# Substitutions in an antibody Fv against a human RRM domain

How do you grip a surface where charged side chains, exposed leucines and open backbone sit side by side? Polar groups that lose their water need replacement partners, while the leucines need nonpolar cover. That is the problem at this site on the RRM domain of human methenyltetrahydrofolate synthase domain-containing protein. All structures and outcomes here are a model's predictions, plausible but untested by experiment.

Target: ADVYVGNLPGDARVSDLKRALRELGSVPLRLTWQGPRRRAFLHYPDSAAAQQAVSCLQGLRLGTDTLRVALARQ

Starting Fv: VH: QVQLVQSGAEVKKPGSSVKVSCKASGYTFTSDLMNWVRQAPGQGLEYLGIIFPKYDLTNYNEKFKGRVTITADKSTSTAYMELSSLRSEDTAVYYCARFPLPRGPNPGAKVVWGQGTMVTVSS VL: DVVMTQSPLSLPVTLGQPASISCRSSQSLLDTNGNTLLYWFQQRPGQSPRRLIYQASNRDSGVPDRFSGSGSGTDFTLKISRVEAEDVGVYYCMQVFTLRYTFGQGTKLEIK

Modelled complex:
Amino acid sequence: ADVYVGNLPGDARVSDLKRALRELGSVPLRLTWQGPRRRAFLHYPDSAAAQQAVSCLQGLRLGTDTLRVALARQ
Amino acid sequence: QVQLVQSGAEVKKPGSSVKVSCKASGYTFTSDLMNWVRQAPGQGLEYLGIIFPKYDLTNYNEKFKGRVTITADKSTSTAYMELSSLRSEDTAVYYCARFPLPRGPNPGAKVVWGQGTMVTVSS
Amino acid sequence: DVVMTQSPLSLPVTLGQPASISCRSSQSLLDTNGNTLLYWFQQRPGQSPRRLIYQASNRDSGVPDRFSGSGSGTDFTLKISRVEAEDVGVYYCMQVFTLRYTFGQGTKLEIK
């Protein structure tokens, strides 16, 4: 199950997001990074893990940008 | 050992802003979450928001979205909370607090509170 | 946002008797690793809050064993097996499941 993360700052680094996710306890199986489009997709083993990640990350801001966090559609 | 020292009491007029500082010592400032909580006289605890200074990550209580800004200066190990468009109901003691990462490796790590900063909003 | 509801809001007790405080969350606080992300705090008169319990049932260092926490999913209880005079204060539950942490309203414990 996938989680969409949008509105990433233009200078965001994938390594920082990965470390933050580990420290916040929301480690995905893998992360698809689309930095030029200011977004990433987090891939979780099931919908329960994905929903928990959305709940944990909802409304999170990086610098002045509020991240858009939602379950990804198929 | 772990200490959080806050700036002094403030008296403010309605419509103005206040910025409270919280200087941390005795731990690695960037490695844990810094939380801001307030308590109006005779009332319960009310959460304002959080910063993870390492990543400049914040999250705010929806009630205060748009009026509260939480920042950190890593070079001085100091967190700040700014509340704008003050009203009389914002009169409260404002606390900073270091909480461990709840899903981190040491969730039982010591919770430390600052001494509190009284902010009084009156004409 | 997760709403935390405490009962009772006022709890008069006789010294030496047990006390029990309930807390209910608007959603489950059980994470996928099996941890329940709930804290209990004590605030004595004139003092900053102090965490008593983390993960619903684990006592912090230095907290007397007369304090215990229990609970599942959405229903949580803090118990004091024998209330002492120093236990006077306000007790708060707090969810740390989301990064928008929230407190219950508080329960004021008083000696009759």

H: and L: mark the binder's heavy and light chains, each numbered sequentially, and unprefixed residues belong to the target.

In the starting baseline, CDR-H2 spans two features. H:Lys54 and H:Tyr55 meet Glu23 on a helix, while H:Asp56 through H:Asn59 run along the loop from Gln58 to Gly63. The light chain reaches a second helix around Gln52.

## H:Lys54→His + H:Tyr55→Ile + H:Arg103→Ile

This variant is predicted to weaken binding sharply and is dropped. In the baseline, H:Lys54 forms a salt bridge with Glu23, H:Tyr55 hydrogen-bonds to it, and H:Arg103 in CDR-H3 rests against Leu24 and Gly25. The variant cannot be placed reliably, but mostly neutral histidine and nonpolar isoleucine are probably poor partners for a carboxylate.

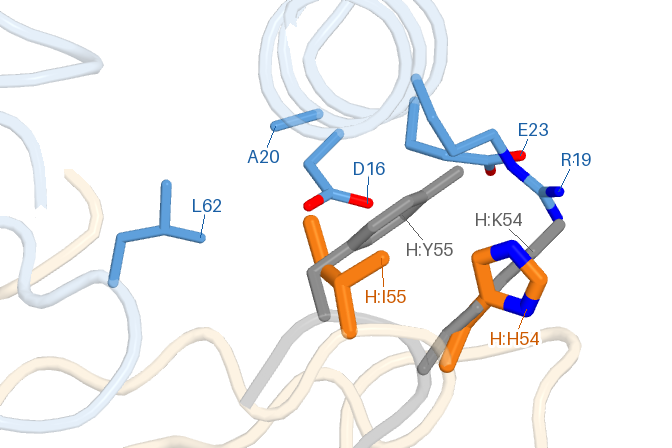
H:Tyr55→Ile and H:Lys54→His near Arg19, Ala20 and Glu23, with old side chains gray, new ones orange and target residues blue. The close-ups each come from a single predicted structure, whose polar contacts are dashed; the text goes by what most predictions agree on, which may be fewer bonds.

## H:Leu101→Met + H:Arg103→Tyr + L:Thr32→His + L:Arg100→Tyr

Predicted binding falls steeply, so the baseline stands. H:Leu101 originally lies against Glu23, and L:Thr32 in CDR-L1 hydrogen-bonds to Gln52 through both side chain and backbone. Histidine may fit that spot badly, and two positive charges also disappear, but no dependable pose emerges to show what matters.

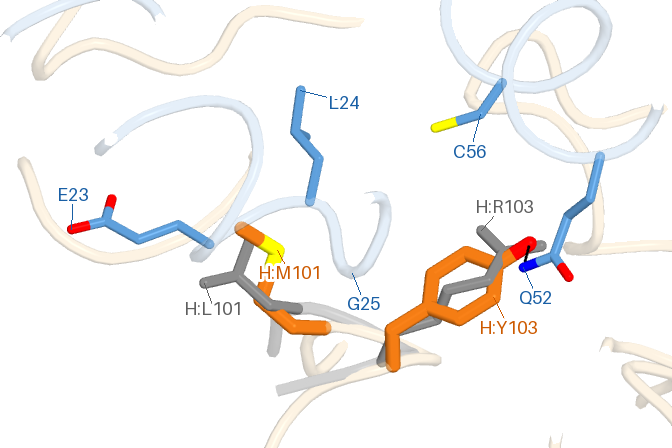
H:Arg103→Tyr and H:Leu101→Met with Glu23, Leu24, Gly25 and Gln52.

## H:Asp32→Tyr + H:Asn59→Gln + L:Phe97→Tyr

Together these are predicted to strengthen binding, and they form the new baseline. L:Tyr97 in CDR-L3 keeps the contact with Gln52 and also reaches Ser55, a polar patch that may suit its hydroxyl. H:Gln59 preserves the hydrogen bond to the Gln58 backbone, and neither residue at H:32 holds a steady target contact. The gain cannot be assigned to one substitution.

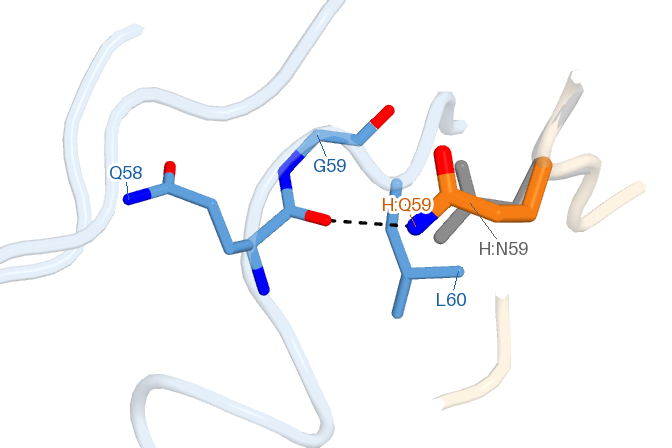
H:Asn59→Gln beside Gln58, Gly59 and Leu60.

## H:Tyr55→Gln + H:Leu57→His + H:Arg103→Asp

Much weaker binding is predicted, and the variant is set aside. It gives up the ring covering Arg19, Ala20 and Glu23, replaces the leucine touching Leu62, and reverses a charge near Gly25. Lost nonpolar packing is a reasonable guess, though the model finds no convincing pose.

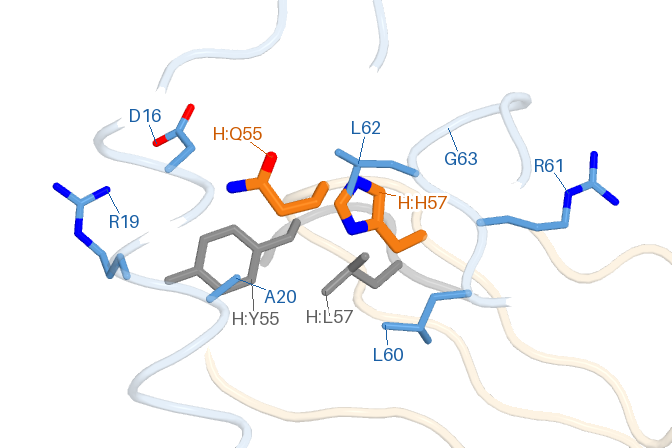
H:Tyr55→Gln and H:Leu57→His laid onto the earlier pose, near Arg19, Ala20, Leu60 and Leu62.

## H:Phe52→Leu + H:Leu101→Lys + L:Thr32→Ile

This set is predicted to weaken binding greatly and is not kept. H:Leu52 still touches Glu23, and H:Lys101 gains a salt bridge to it, but H:Lys54 loses its own bridge and H:Tyr55 its hydrogen bond. The new lysine may be competing for the same carboxylate. Meanwhile, L:Ile32 lacks the hydroxyl for a side-chain hydrogen bond to Gln52.

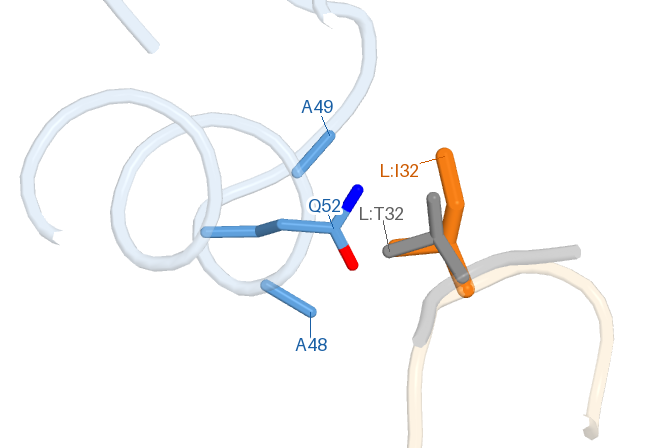
L:Thr32→Ile beside Ala48, Ala49 and Gln52.

## H:Gly104→Tyr + L:Leu37→Phe

The pair is predicted to weaken binding, leaving the baseline unchanged. H:Gly104 in CDR-H3 only grazes Glu23, whereas tyrosine lies against both Arg22 and Glu23. L:37 makes no steady target contact either way, yet L:Thr32 in the same loop loses its packing against Gln52. A shift in CDR-L1 may offset the added contact.

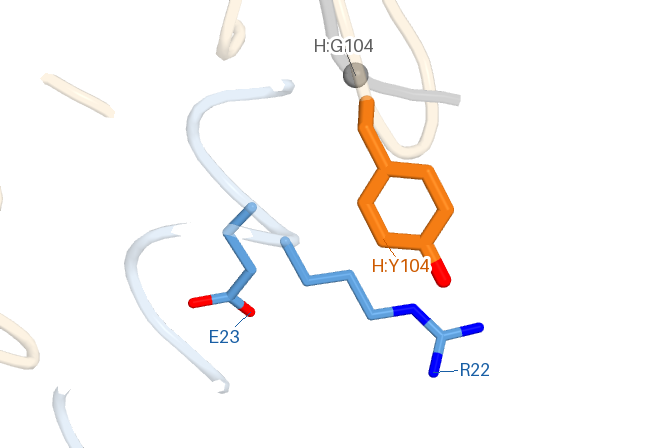
H:Gly104→Tyr with Arg22 and Glu23.

## H:Thr58→Lys + H:Leu101→Pro + L:Thr32→Val + L:Tyr97→Phe

A large loss of predicted binding rules this variant out. H:Lys58 retains the backbone hydrogen bond with Arg61 but brings a like charge near it. H:Pro101 hardly reaches Glu23, and removing two hydroxyls costs L:32 its side-chain bond to Gln52 and L:97 its contact with Ser55. These losses plausibly add up.

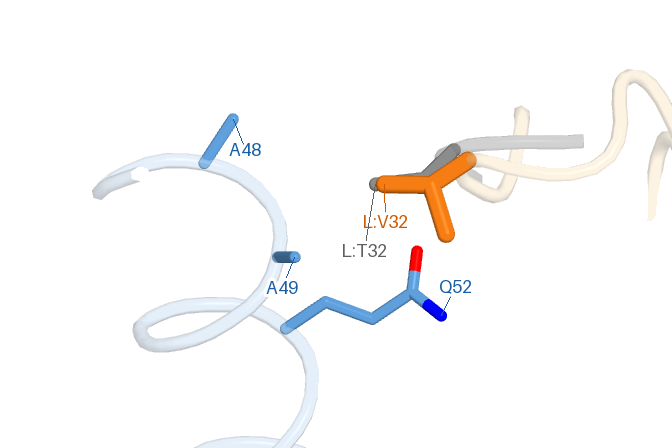
L:Thr32→Val next to Ala48, Ala49 and Gln52.

## H:Gly104→Tyr + H:Pro105→Lys

Binding is predicted to strengthen, and both substitutions join the baseline. H:Tyr104 again covers Arg22 and Glu23, while H:Lys105, like the proline, has no lasting target contact. H:Leu101 loosens from Glu23 and L:Thr98 from Ser55. Since the same tyrosine accompanied a loss earlier, context seems decisive: removing the neighboring proline may help the loop accommodate it.

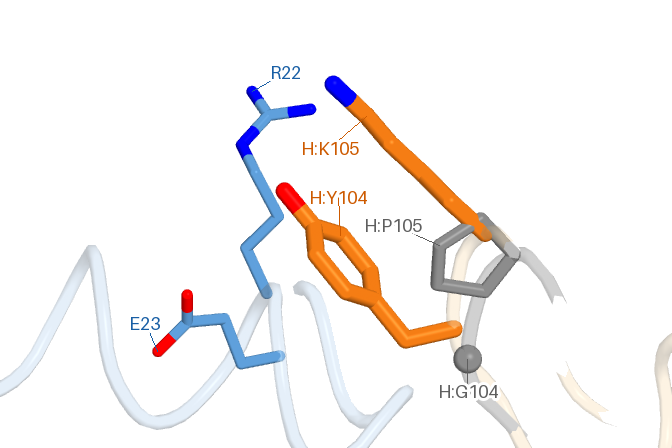
H:Gly104→Tyr and H:Pro105→Lys with Arg22 and Glu23.

## H:Gln59→Asn + H:Leu101→Pro + H:Tyr104→Gly + H:Lys105→Pro

These three reversions and a new proline are predicted to weaken binding severely, and none is adopted. H:Asn59 still bonds to the Gln58 backbone, but the shorter side chain touches Gly59 instead of Leu60. The packing from H:Tyr104 goes, as does the hydrogen bond from H:Tyr55 to Glu23, so the grip appears to suffer on both loop and helix.

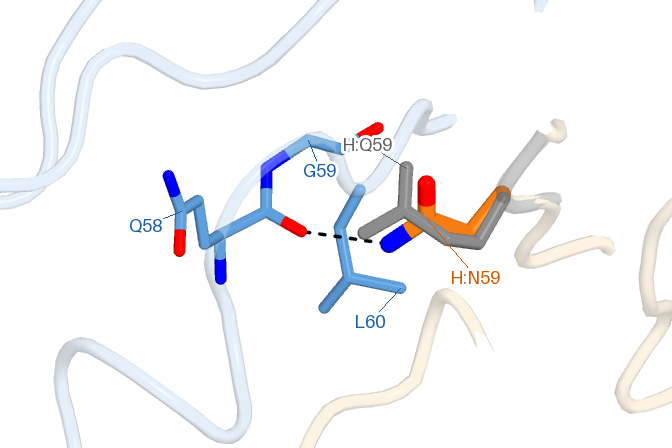
H:Gln59→Asn beside Gln58, Gly59 and Leu60.

## H:Ala109→Glu + H:Lys110→Glu

Predicted binding is essentially unchanged, and the baseline stays. Neither CDR-H3 position engages the target steadily before or after, which may explain why so large a charge change is tolerated. H:Arg103 slips off Leu24 and L:Tyr97 off Gln52, while L:Thr32 picks up Ala48.

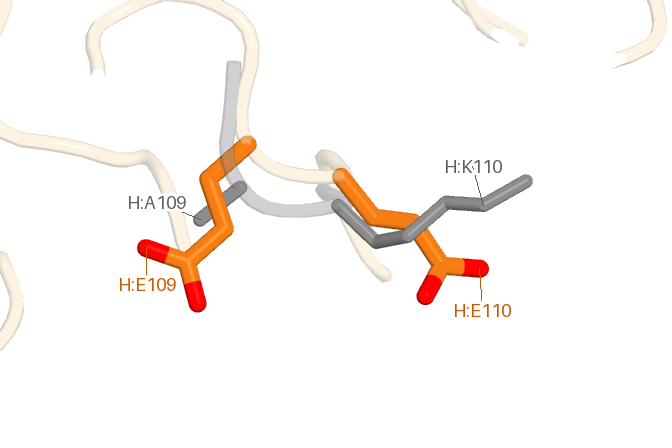
H:Ala109→Glu and H:Lys110→Glu, with no target residue close enough to draw.

## H:Phe52→Trp + H:Tyr55→Gly + L:Leu99→Asp

The model predicts far weaker binding, and the variant is discarded. With no trustworthy pose, only the old contacts offer clues. Glycine removes the packing and Glu23 hydrogen bond of H:Tyr55, tryptophan adds bulk beside Glu23, and aspartate puts a charge where L:Leu99 in CDR-L3 meets nonpolar Leu60. Any of these could be costly.

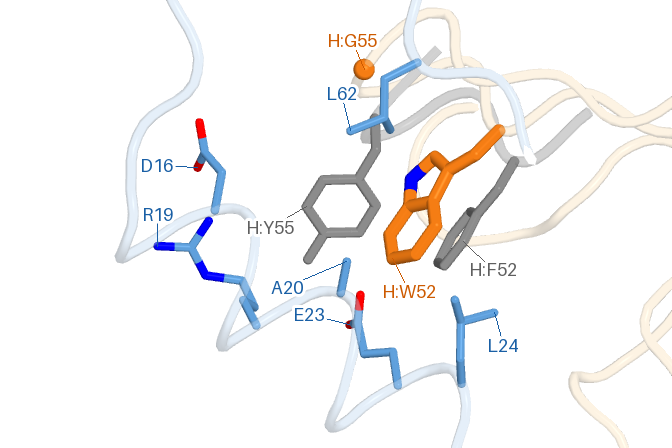
H:Tyr55→Gly and H:Phe52→Trp laid onto the earlier pose, near Arg19, Ala20, Glu23 and Leu24.

## H:Phe52→Leu + H:Gln59→Asn + H:Tyr104→Gly + L:Tyr101→His

This combination is predicted to weaken binding substantially and is not carried forward. The smaller residues at H:52 and H:104 largely let go of Glu23. H:Asn59 adds a hydrogen bond to the Gly59 backbone but leaves Leu60, and H:Asp56 loses its backbone bond with Gly63. L:101 has no steady contact in either form. One new hydrogen bond apparently cannot repay the rest.

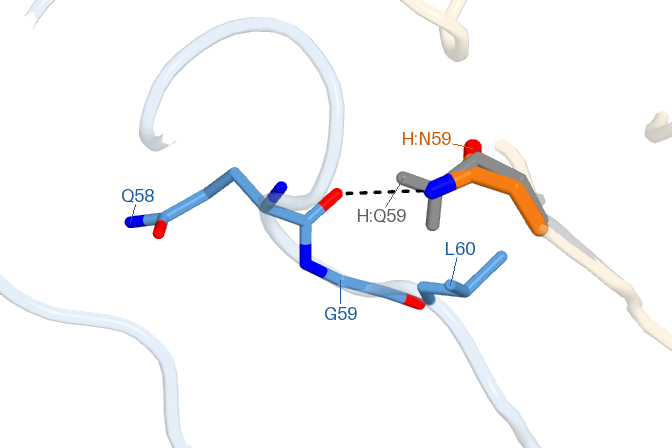
H:Gln59→Asn with loop residues Gln58, Gly59 and Leu60.

## H:Phe52→Leu + H:Pro107→Phe + L:Asn35→Lys + L:Leu37→Phe

Stronger binding is predicted, making this the baseline. The contacts do not explain why: H:Leu52 only brushes Glu23, H:Tyr104 loses Arg22, and the other three substituted positions have no steady target contact. Effects on the shape of CDR-H3 or CDR-L1 are possible. H:Leu52 and L:Phe37 both appeared in discarded variants, so a group's result need not apply to each member.

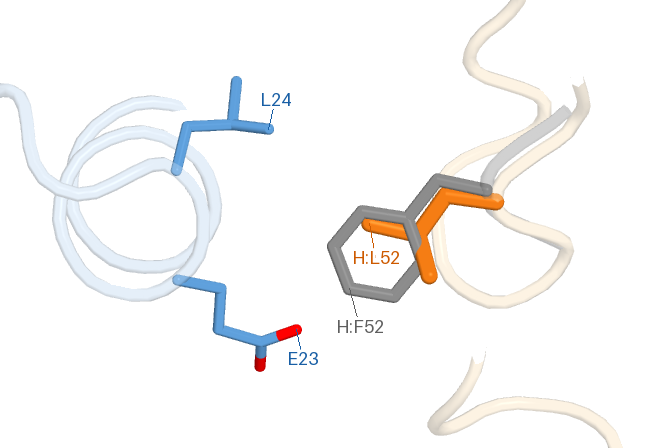
H:Phe52→Leu near Glu23 and Leu24.

## H:Tyr55→Phe + L:Thr98→Glu

These two are predicted to weaken binding, and the baseline holds. H:Phe55 keeps the ring against Arg19, Ala20 and Glu23 but cannot hydrogen-bond to the carboxylate. L:Glu98 skims Ser55 just as threonine does, and H:Tyr104 regains Arg22. The missing hydroxyl is the likeliest cause, although the added charge may contribute.

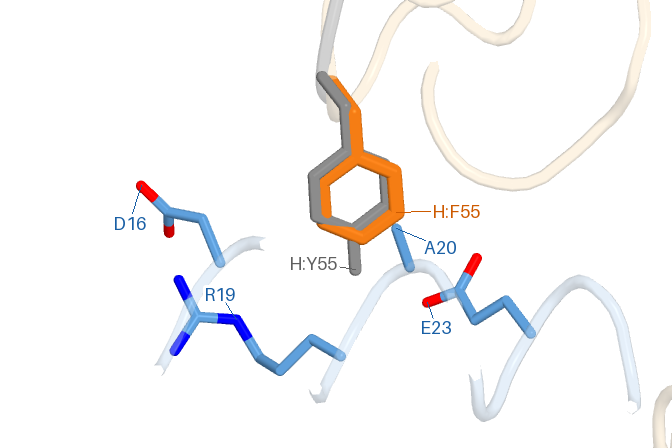
H:Tyr55→Phe with Asp16, Arg19, Ala20 and Glu23.

## H:Thr58→Glu + H:Tyr104→His + L:Thr32→Gln + L:Arg100→His

Modelled binding weakens greatly, so this variant is dropped. H:Glu58 gains a salt bridge with Arg61, and H:His104 still meets Glu23. However, H:Asp56 releases Gly63, H:Gln59 leaves Leu60, and L:100 loses its faint contact with that loop. L:Gln32 touches only Ala49, giving up Ala48 and Gln52. The new ion pair seems to be outweighed by a poorer fit elsewhere.

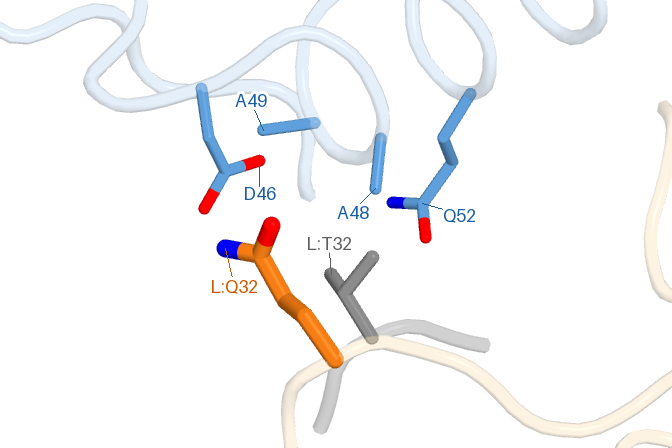
L:Thr32→Gln near Ala48, Ala49 and Gln52.

## The resulting design and what the target favors

The best design carries H:Asp32→Tyr + H:Phe52→Leu + H:Asn59→Gln + H:Gly104→Tyr + H:Pro105→Lys + H:Pro107→Phe + L:Asn35→Lys + L:Leu37→Phe + L:Phe97→Tyr. It is predicted to bind far more strongly than the starting Fv, with a confidently modelled interface.

Final Fv: VH: QVQLVQSGAEVKKPGSSVKVSCKASGYTFTSYLMNWVRQAPGQGLEYLGIILPKYDLTQYNEKFKGRVTITADKSTSTAYMELSSLRSEDTAVYYCARFPLPRYKNFGAKVVWGQGTMVTVSS VL: DVVMTQSPLSLPVTLGQPASISCRSSQSLLDTNGKTFLYWFQQRPGQSPRRLIYQASNRDSGVPDRFSGSGSGTDFTLKISRVEAEDVGVYYCMQVYTLRYTFGQGTKLEIK

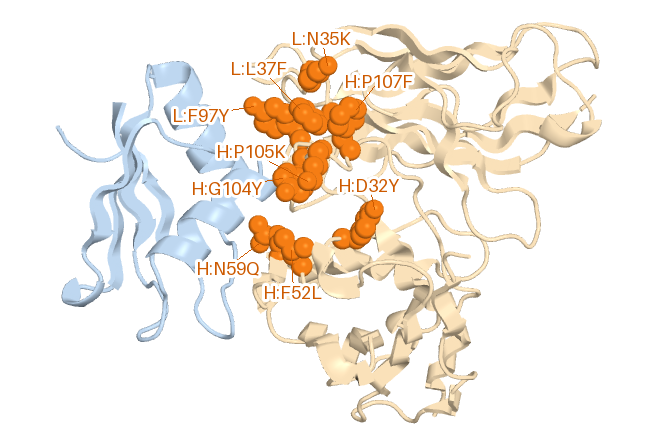
The final complex, with the target pale blue, the binder pale orange and side chains that differ from the start as orange spheres.

Around Glu23, the predictions favor a positive charge at H:54 and a tyrosine at H:55 that supplies both ring and hydroxyl. H:Arg103 covers neighboring Leu24 and Gly25, and tyrosine at H:104 is favored in company with H:Lys105.

Along the target loop, they favor backbone hydrogen bonds from H:56 and H:58 to Gly63 and Arg61, with H:Tyr60 against Arg61. Leucines at H:57 and L:99 cover the exposed leucines, and glutamine at H:59 reaches both the Gln58 backbone and Leu60. Beside Gln52, small polar threonine is preferred at L:32.

The predictions argue against stripping the ring or hydroxyl from H:55, placing lysine or proline at H:101, making the contacting leucines polar, and gaining a salt bridge at the expense of existing bonds. Because every variant combines substitutions, these preferences are inferences, best supported where several variants agree.